# Editing a nanobody against a phage thioredoxin

The target was a thioredoxin from an unclassified member of the Schitoviridae, and its sequence may represent one domain of the protein.

Target sequence: MKILKFEAPWCQSCKSVSEVLKNVELPCPVTVINTDEDFDTAAKYRVRGVPTLIMLDDDGVPTVRHVGAITKEQFEEKFLS

Starting nanobody: QVQLQESGGGLVQAGGSLRLSCAASGRTDSAKLMGWFRQAPGKEREFVATVYLRIGLTVYADFVKGRFTLSRDNAKNMVYLQMNSLKPEDTAVYYCGASNSVGGYTRVESYDYWGQGTQVTVSS

In silico complex, binder last:
Amino acid sequence: MKILKFEAPWCQSCKSVSEVLKNVELPCPVTVINTDEDFDTAAKYRVRGVPTLIMLDDDGVPTVRHVGAITKEQFEEKFLS
Amino acid sequence: QVQLQESGGGLVQAGGSLRLSCAASGRTDSAKLMGWFRQAPGKEREFVATVYLRIGLTVYADFVKGRFTLSRDNAKNMVYLQMNSLKPEDTAVYYCGASNSVGGYTRVESYDYWGQGTQVTVSS
């Protein structure tokens, strides 16, 4: 399993999501995708805004999606519970 | 509340194997994590392995290095720890723990329920 984090350099709320992820004891890796540089990956996952978090299972299938800011408690409930 | 009962501990020679079992009963539908900790004499209880019950993700302490495998049987509410290539340093009481939350999966204080423990002794 892994998490995709879609962000852009102009995105201030993307920084707050990064801080949330630093404060969570993460059980799986996070891959950061810059939507300004990787349009193809953003399109593949139908990402229209940043920040966007997507969890992939072991087959690479999206199982959880969250658009926008997130608290530690919201992340734990939505992605890990 | 969740009740946990471990079994499968014992005496084994270095290089040997043991399989620990943890049976969960009671209100198991509220549990989010189930896993194993261990405590050697004079040491604090330390994380060994856990599973995120909804998503099926297993996580191991670094010292495991592929020697232990955590698995589960959801139908029986059972979690297993297969321990291979055992070393004298693995000698400890092994505790099954369960948590109603997912935060801090390596921390003893994050787990709400514990079994009585099962002794594993690895002789050289």
């Amino acid at each position: 399993m892994k998490i995709l984090k879609f962000e852009a350099p102009w995105c201030q709320s993307c920084k707050s999501v990064s801080e949330v992820l630093k404060n969570v004891e993460l059980p799986c890796p996070v891959t950061v995708i810059n939507t300004d540089e990787d349009f193809d990956t953003a399109a593949k996952y139908r990402v229209r805004g940043v920040p966007t978090l997507i969890m992939l299972d072991d087959d690479g299938v999206p199982t959880v999606r969250h658009v926008g800011a997130i608290t530690k408690e919201q992340f734990e409930e939505k992605f890990l519970s | 509340q969740v009740q946990l009962q471990e079994s499968g501990g014992g005496l084994v020679q270095a290089g040997g194997s043991l399989r620990l079992s943890c049976a969960a009963s009671g209100r198991t539908d509220s549990a989010k994590l189930m896993g194993w900790f261990r405590q050697a004499p004079g040491k604090e209880r330390e994380f060994v392995a856990t599973v995120y019950l909804r998503i099926g993700l297993t996580v191991y302490a670094d010292f495991v290095k592929g020697r232990f495998t955590l698995s589960r049987d959801n139908a029986k509410n059972m979690v297993y720890l297969q321990m291979n290539s055992l070393k004298p340093e693995d000698t400890a009481v092994y505790y099954c723990g369960a948590s109603n939350s997912v935060g801090g999966y390596t921390r003893v204080e994050s787990y709400d329920y514990w079994g009585q423990g099962t002794q594993v002794t690895v002789s050289s």

The site combined the target's helical residues K72, E76, E77, F79 and L80 with its loop residues M1, E25 to C28 and the terminal S81. Numbering ran sequentially along each chain, with no antibody scheme. All structures and changes in binding described here were computed from predicted interfaces, and none was measured.

At the start, the nanobody's CDR2 residues Y52, I55, L57 and V59 covered a hydrophobic patch formed by target M1, P27 and L80, while R54 reached the target's C-terminus. In CDR3, V102 lay against target E76, L80 and S81, and Y105 and T106 engaged target E25. Each round edited the incumbent, the best nanobody so far.

## Round 1: R54K

With R54K in CDR2, the modelled interface deteriorated sharply. Arginine had hydrogen-bonded to the backbone of target K78 and S81. Lysine only rested against S81, and binder V102 lost its contact with that residue. Keeping the positive charge was not enough, perhaps because lysine lacks arginine's broad array of hydrogen-bond donors.

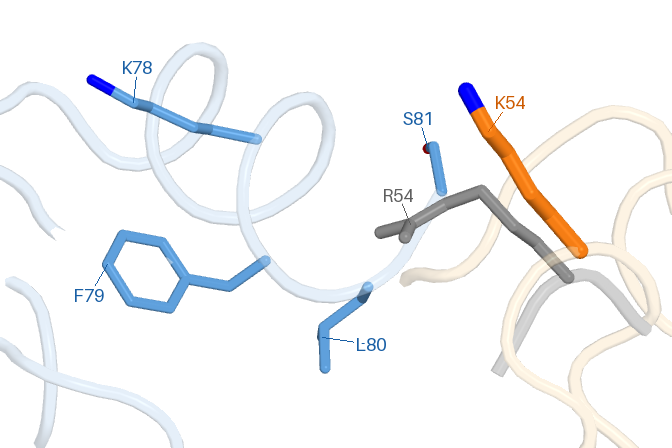
R54K beside target K78 to S81, with the old side chain gray, the new one orange and target residues blue. Throughout, dashed lines are the polar contacts of just the one model drawn; only those that persist from model to model count as bonds in the text.

## Round 2: R54Y

The R54Y variant was predicted to bind far worse. In place of arginine's bonds to the target backbone, there was no reliable pose at all. A rigid ring may have fitted poorly against the end of the target chain.

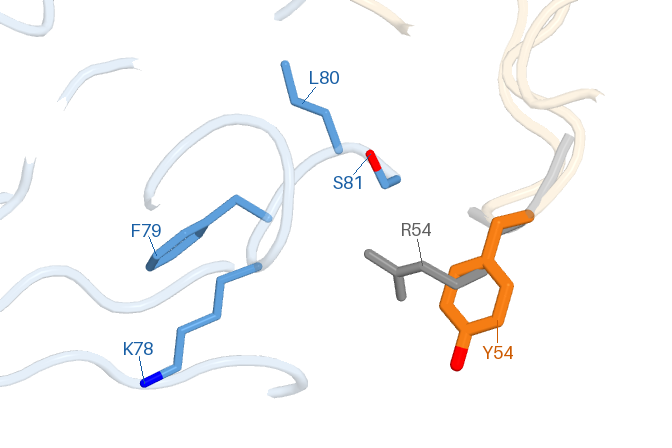
R54Y laid onto the incumbent's pose, near target K78 to S81.

## Round 3: R54H

R54H also caused a large deterioration in the modelled interface. The smaller histidine ring likewise yielded no trustworthy placement, so its contacts could not be compared with arginine's. The starting design remained the incumbent.

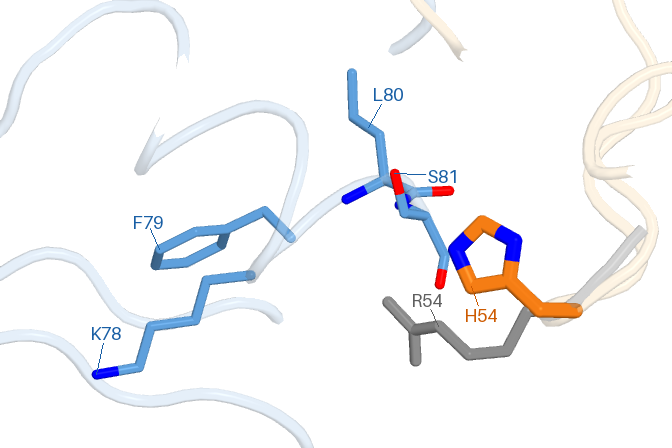
R54H superimposed on the incumbent's pose, with target K78 to S81.

## Round 4: G104S/T106H

The CDR3 pair G104S/T106H was predicted to bind worse. Glycine had grazed target E25, and threonine had hydrogen-bonded to it through backbone and side chain. Neither replacement kept a stable target contact. Binder Y105 also lost its backbone bond to E25, although L57 gained contact with target C28. The loosened hold on E25 was the likely cost, but the edits were not separated.

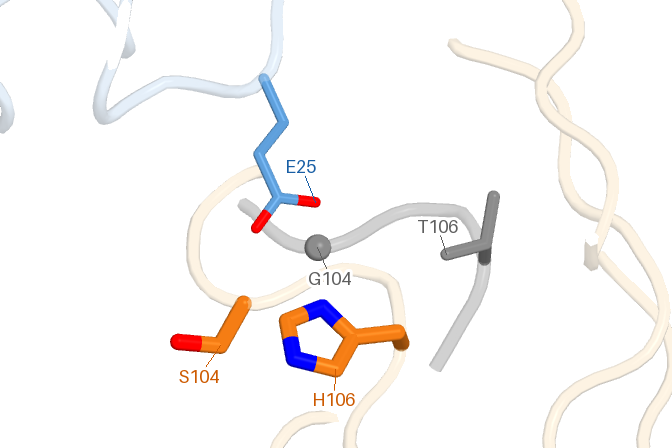
G104S/T106H near target E25.

## Round 5: T106S

T106S improved the modelled interface and became the incumbent. Serine kept threonine's backbone and side-chain hydrogen bonds to target E25 while giving up its packing against that residue. The hydroxyl appeared to be the useful part, and removing the methyl group may have let it settle more easily beside the carboxylate.

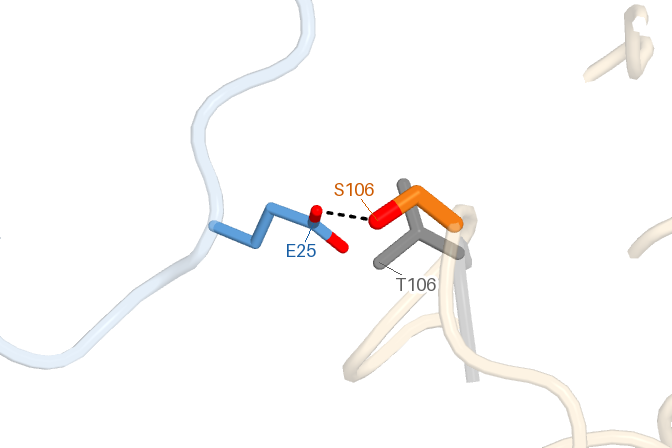
T106S beside target E25.

## Round 6: G103S/S106F

Predicted binding worsened with G103S/S106F in CDR3. Glycine 103 had skimmed target E76, and serine only brushed E25, K72 and E76. Phenylalanine lay against target E25 without serine 106's hydrogen bonds. Binder Y105 lost its backbone bond to E25, while G104 gained one and R107 formed a salt bridge. This rearrangement apparently did not make up for the losses.

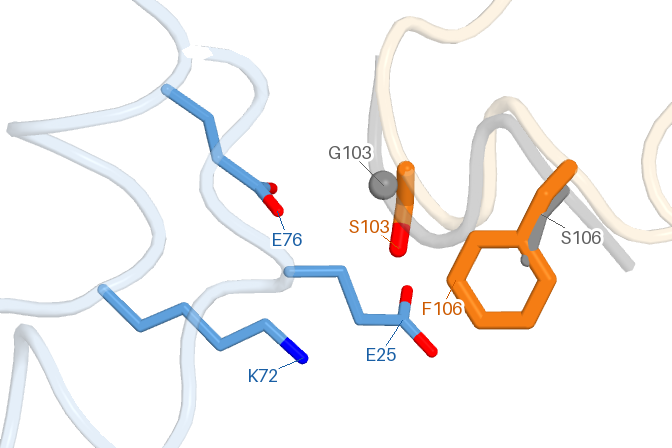
G103S/S106F with target E25, K72 and E76.

## Round 7: Y105L/S106P

Y105L/S106P was predicted to bind much worse, and no dependable pose emerged. The original CDR3 residues had both hydrogen-bonded to target E25, with tyrosine also covering P27. Leucine removed the aromatic ring, and proline has neither a hydroxyl nor a backbone NH to donate. Either edit could have been responsible.

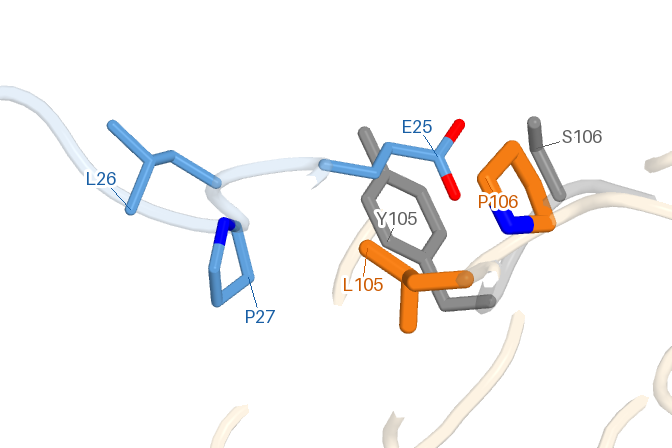
Y105L/S106P laid onto the incumbent's pose, near target E25, L26 and P27.

## Round 8: A31L/R54G

The modelled interface improved with A31L/R54G, and both edits were carried forward. Position 31, in CDR1, had no lasting target contact as alanine or leucine. Arginine 54, which in the incumbent lay against target S81 and bonded to its backbone, gave way to a glycine that scarcely reached it.

Arginine's bonds were therefore dispensable in this combination. Glycine may have eased the CDR2 turn or avoided the awkward fit of lysine, tyrosine and histidine. The contacts did not explain the gain, however, and neither edit was tested alone.

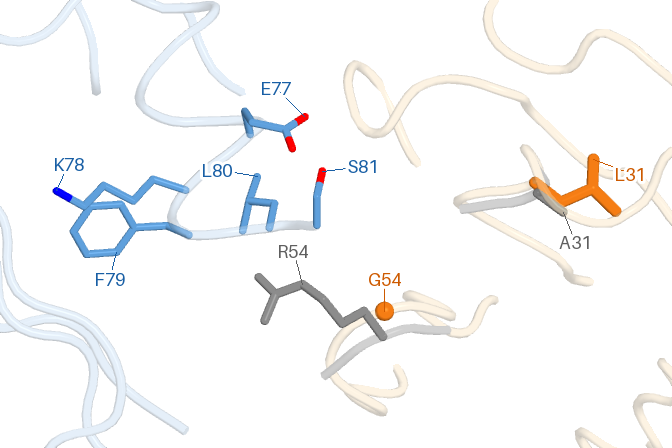
A31L/R54G with target E77 to S81.

## Round 9: I55L/V102H

With I55L/V102H, the nanobody was predicted to bind far worse. In CDR2, leucine kept isoleucine's contact with target L80 but traded M1 for S81, adding a backbone-to-backbone hydrogen bond there. In CDR3, histidine lay against target E77, L80 and S81, whereas valine had covered E76 and L80. The compact, beta-branched originals may have suited the surface around L80 better, though the loss could not be assigned to either edit.

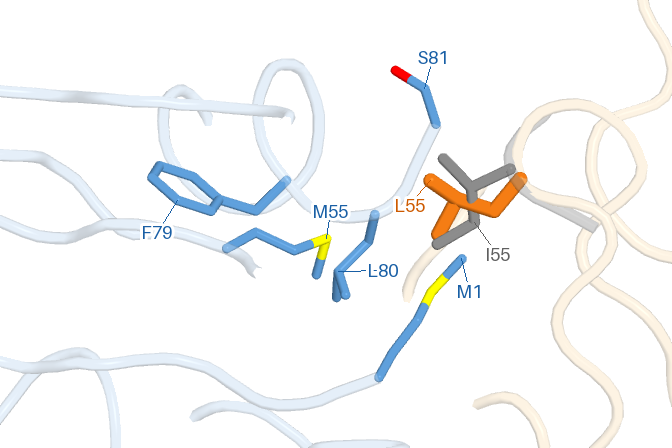
I55L with target M1, M55, F79, L80 and S81.

## Round 10: Y105W

The modelled interface deteriorated with Y105W. Tryptophan retained tyrosine's backbone bond to target E25 and its packing on E25 and P27, and even added a bond to the E25 backbone. These contacts did not account for the decline, although the larger ring may have fitted less comfortably.

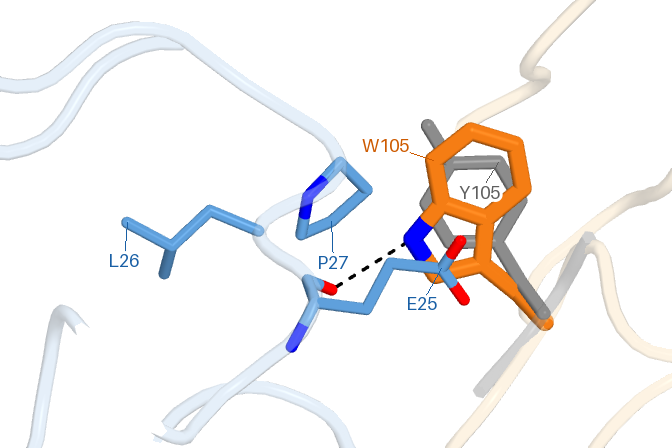
Y105W against target E25, L26 and P27.

## Round 11: S106L

S106L was predicted to bind worse. Leucine made only glancing contact with target E25, so serine's hydrogen bonds disappeared, along with the backbone bond from binder Y105. This single edit suggested that a small polar residue at 106 also held its neighbour in position.

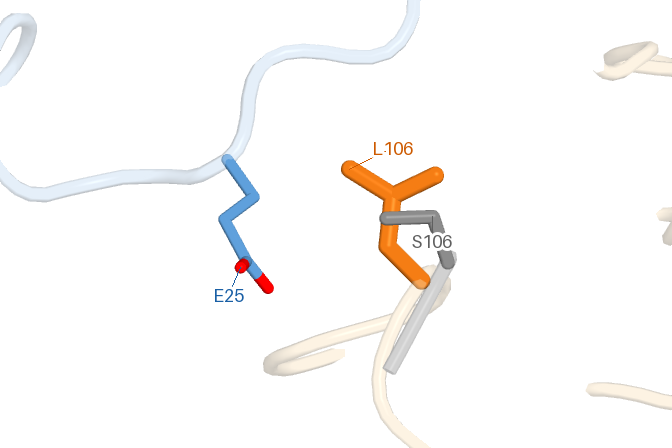
S106L near target E25.

## Round 12: Y105Q

Y105Q produced a steep deterioration in the modelled interface. Glutamine preserved tyrosine's backbone bond and packing at target E25 but no longer covered P27. Aromatic rings stack well against proline, and losing that pairing probably mattered.

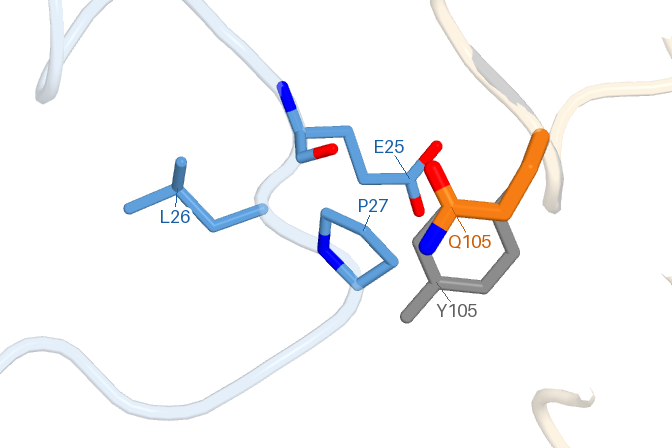
Y105Q with target E25, L26 and P27.

## Round 13: Y105L

On its own, Y105L was predicted to bind far worse. No reliable pose replaced tyrosine's arrangement over target E25 and P27. Hydrophobicity alone seemed insufficient here, and a broad, flat ring would explain why tryptophan had cost less than leucine or glutamine.

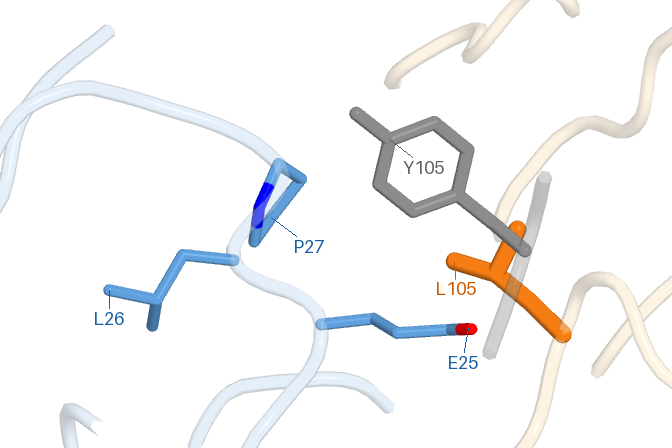
Y105L superimposed on the incumbent's pose, with target E25, L26 and P27.

## Round 14: G103S

G103S alone improved the modelled interface, and the variant became the incumbent. Where glycine had only grazed target E76, serine formed a hydrogen bond to it, plausibly anchoring CDR3 to the helix. The same edit had made no such bond in round 6, which suggested that the accompanying S106F had masked its benefit.

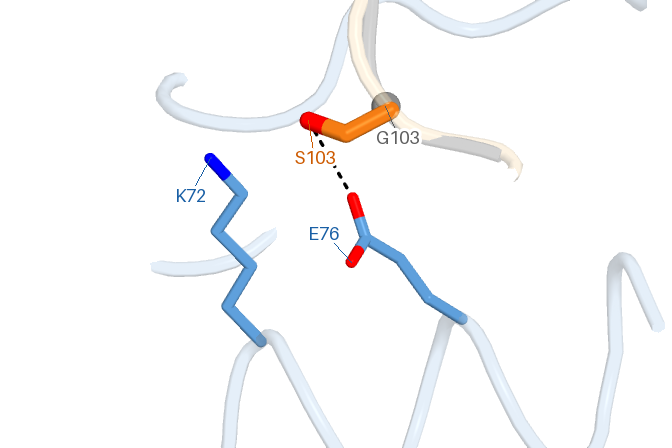
G103S beside target K72 and E76.

## Round 15: S106Y

Predicted binding became far worse with S106Y. Tyrosine lay against target E25 and hydrogen-bonded to it, but the backbone bonds from binder positions 105 and 106 were lost. As with phenylalanine, binder G104 and R107 engaged E25 instead. A hydroxyl apparently needed to sit close to the backbone to preserve the original arrangement.

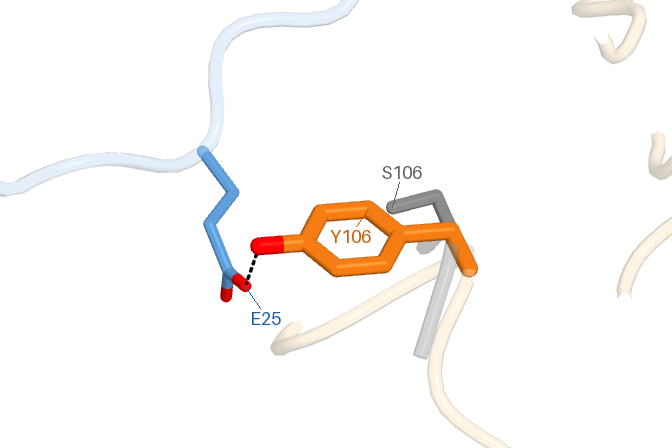
S106Y against target E25.

## Round 16: Y105H/S106K

The modelled interface deteriorated greatly with Y105H/S106K. Histidine still covered target E25 and P27 but lacked tyrosine's backbone bond. Lysine, despite its complementary charge, hardly reached E25 and made none of serine's bonds. Binder R107 gained a salt bridge to E25, again apparently a poor substitute for the hydrogen-bond network.

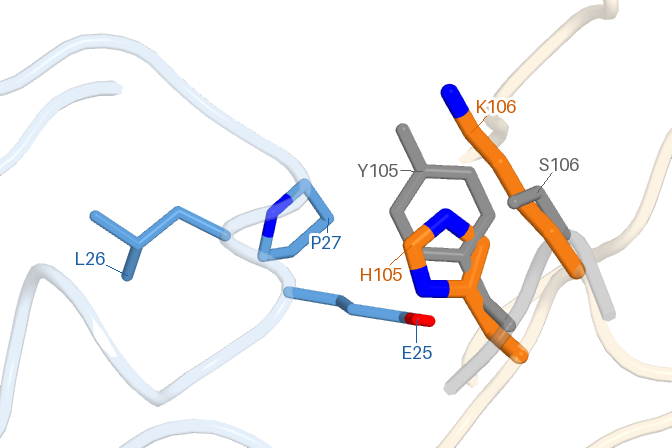
Y105H/S106K with target E25, L26 and P27.

## Round 17: K32N/S103Y

K32N/S103Y was predicted to bind much worse and gave no credible pose. Lysine 32 in CDR1 had lightly touched target E77 and S81, while serine 103 had bonded to E76. Tyrosine may have crowded the helix, or losing a positive charge near the acidic residues may have hurt.

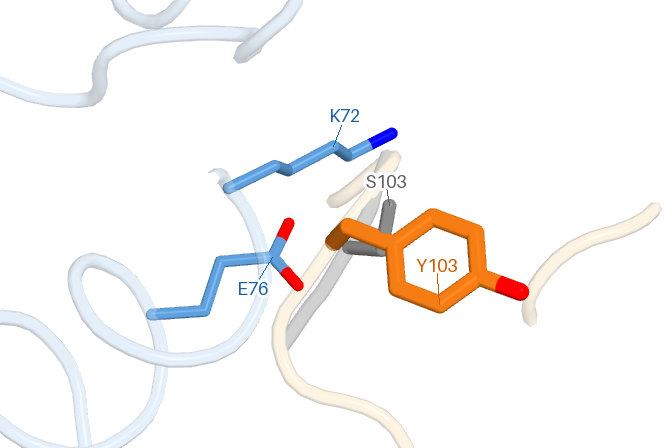
S103Y laid onto the incumbent's pose, near target K72 and E76.

## The final design: A31L/R54G/G103S/T106S

The incumbent from round 14 was the best design overall. It was predicted to bind far better than the starting nanobody, and its interface was modelled with confidence.

Final sequence: QVQLQESGGGLVQAGGSLRLSCAASGRTDSLKLMGWFRQAPGKEREFVATVYLGIGLTVYADFVKGRFTLSRDNAKNMVYLQMNSLKPEDTAVYYCGASNSVSGYSRVESYDYWGQGTQVTVSS

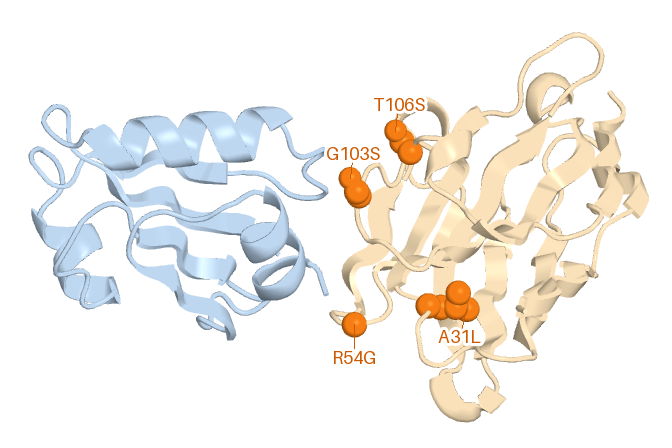
The final complex, with the target pale blue, the binder pale orange and the side chains that differ from the start as orange spheres.

## What the predictions favored

The predictions favored a binder that covered the target's hydrophobic patch and hydrogen-bonded to the glutamates flanking it. Binder Y52, I55, L57, V59 and V102 supplied aromatic and aliphatic cover for target M1, P27 and L80. Of these, only I55 and V102 were edited, and they were better left as they were than changed together.

Target E25 was best held by the backbones of binder positions 105 and 106 and a small hydroxyl side chain at 106, preferably serine. Tyrosine was the favored residue at 105, where its ring covered target P27, and serine at 103 added a bond to target E76. At 54, glycine was favored in combination with L31.

The predictions argued against lysine, tyrosine or histidine at 54, any tested replacement of Y105, and bulky residues at 106. New contacts, even salt bridges, did not compensate when the backbone bonds from 105 and 106 to target E25 were lost.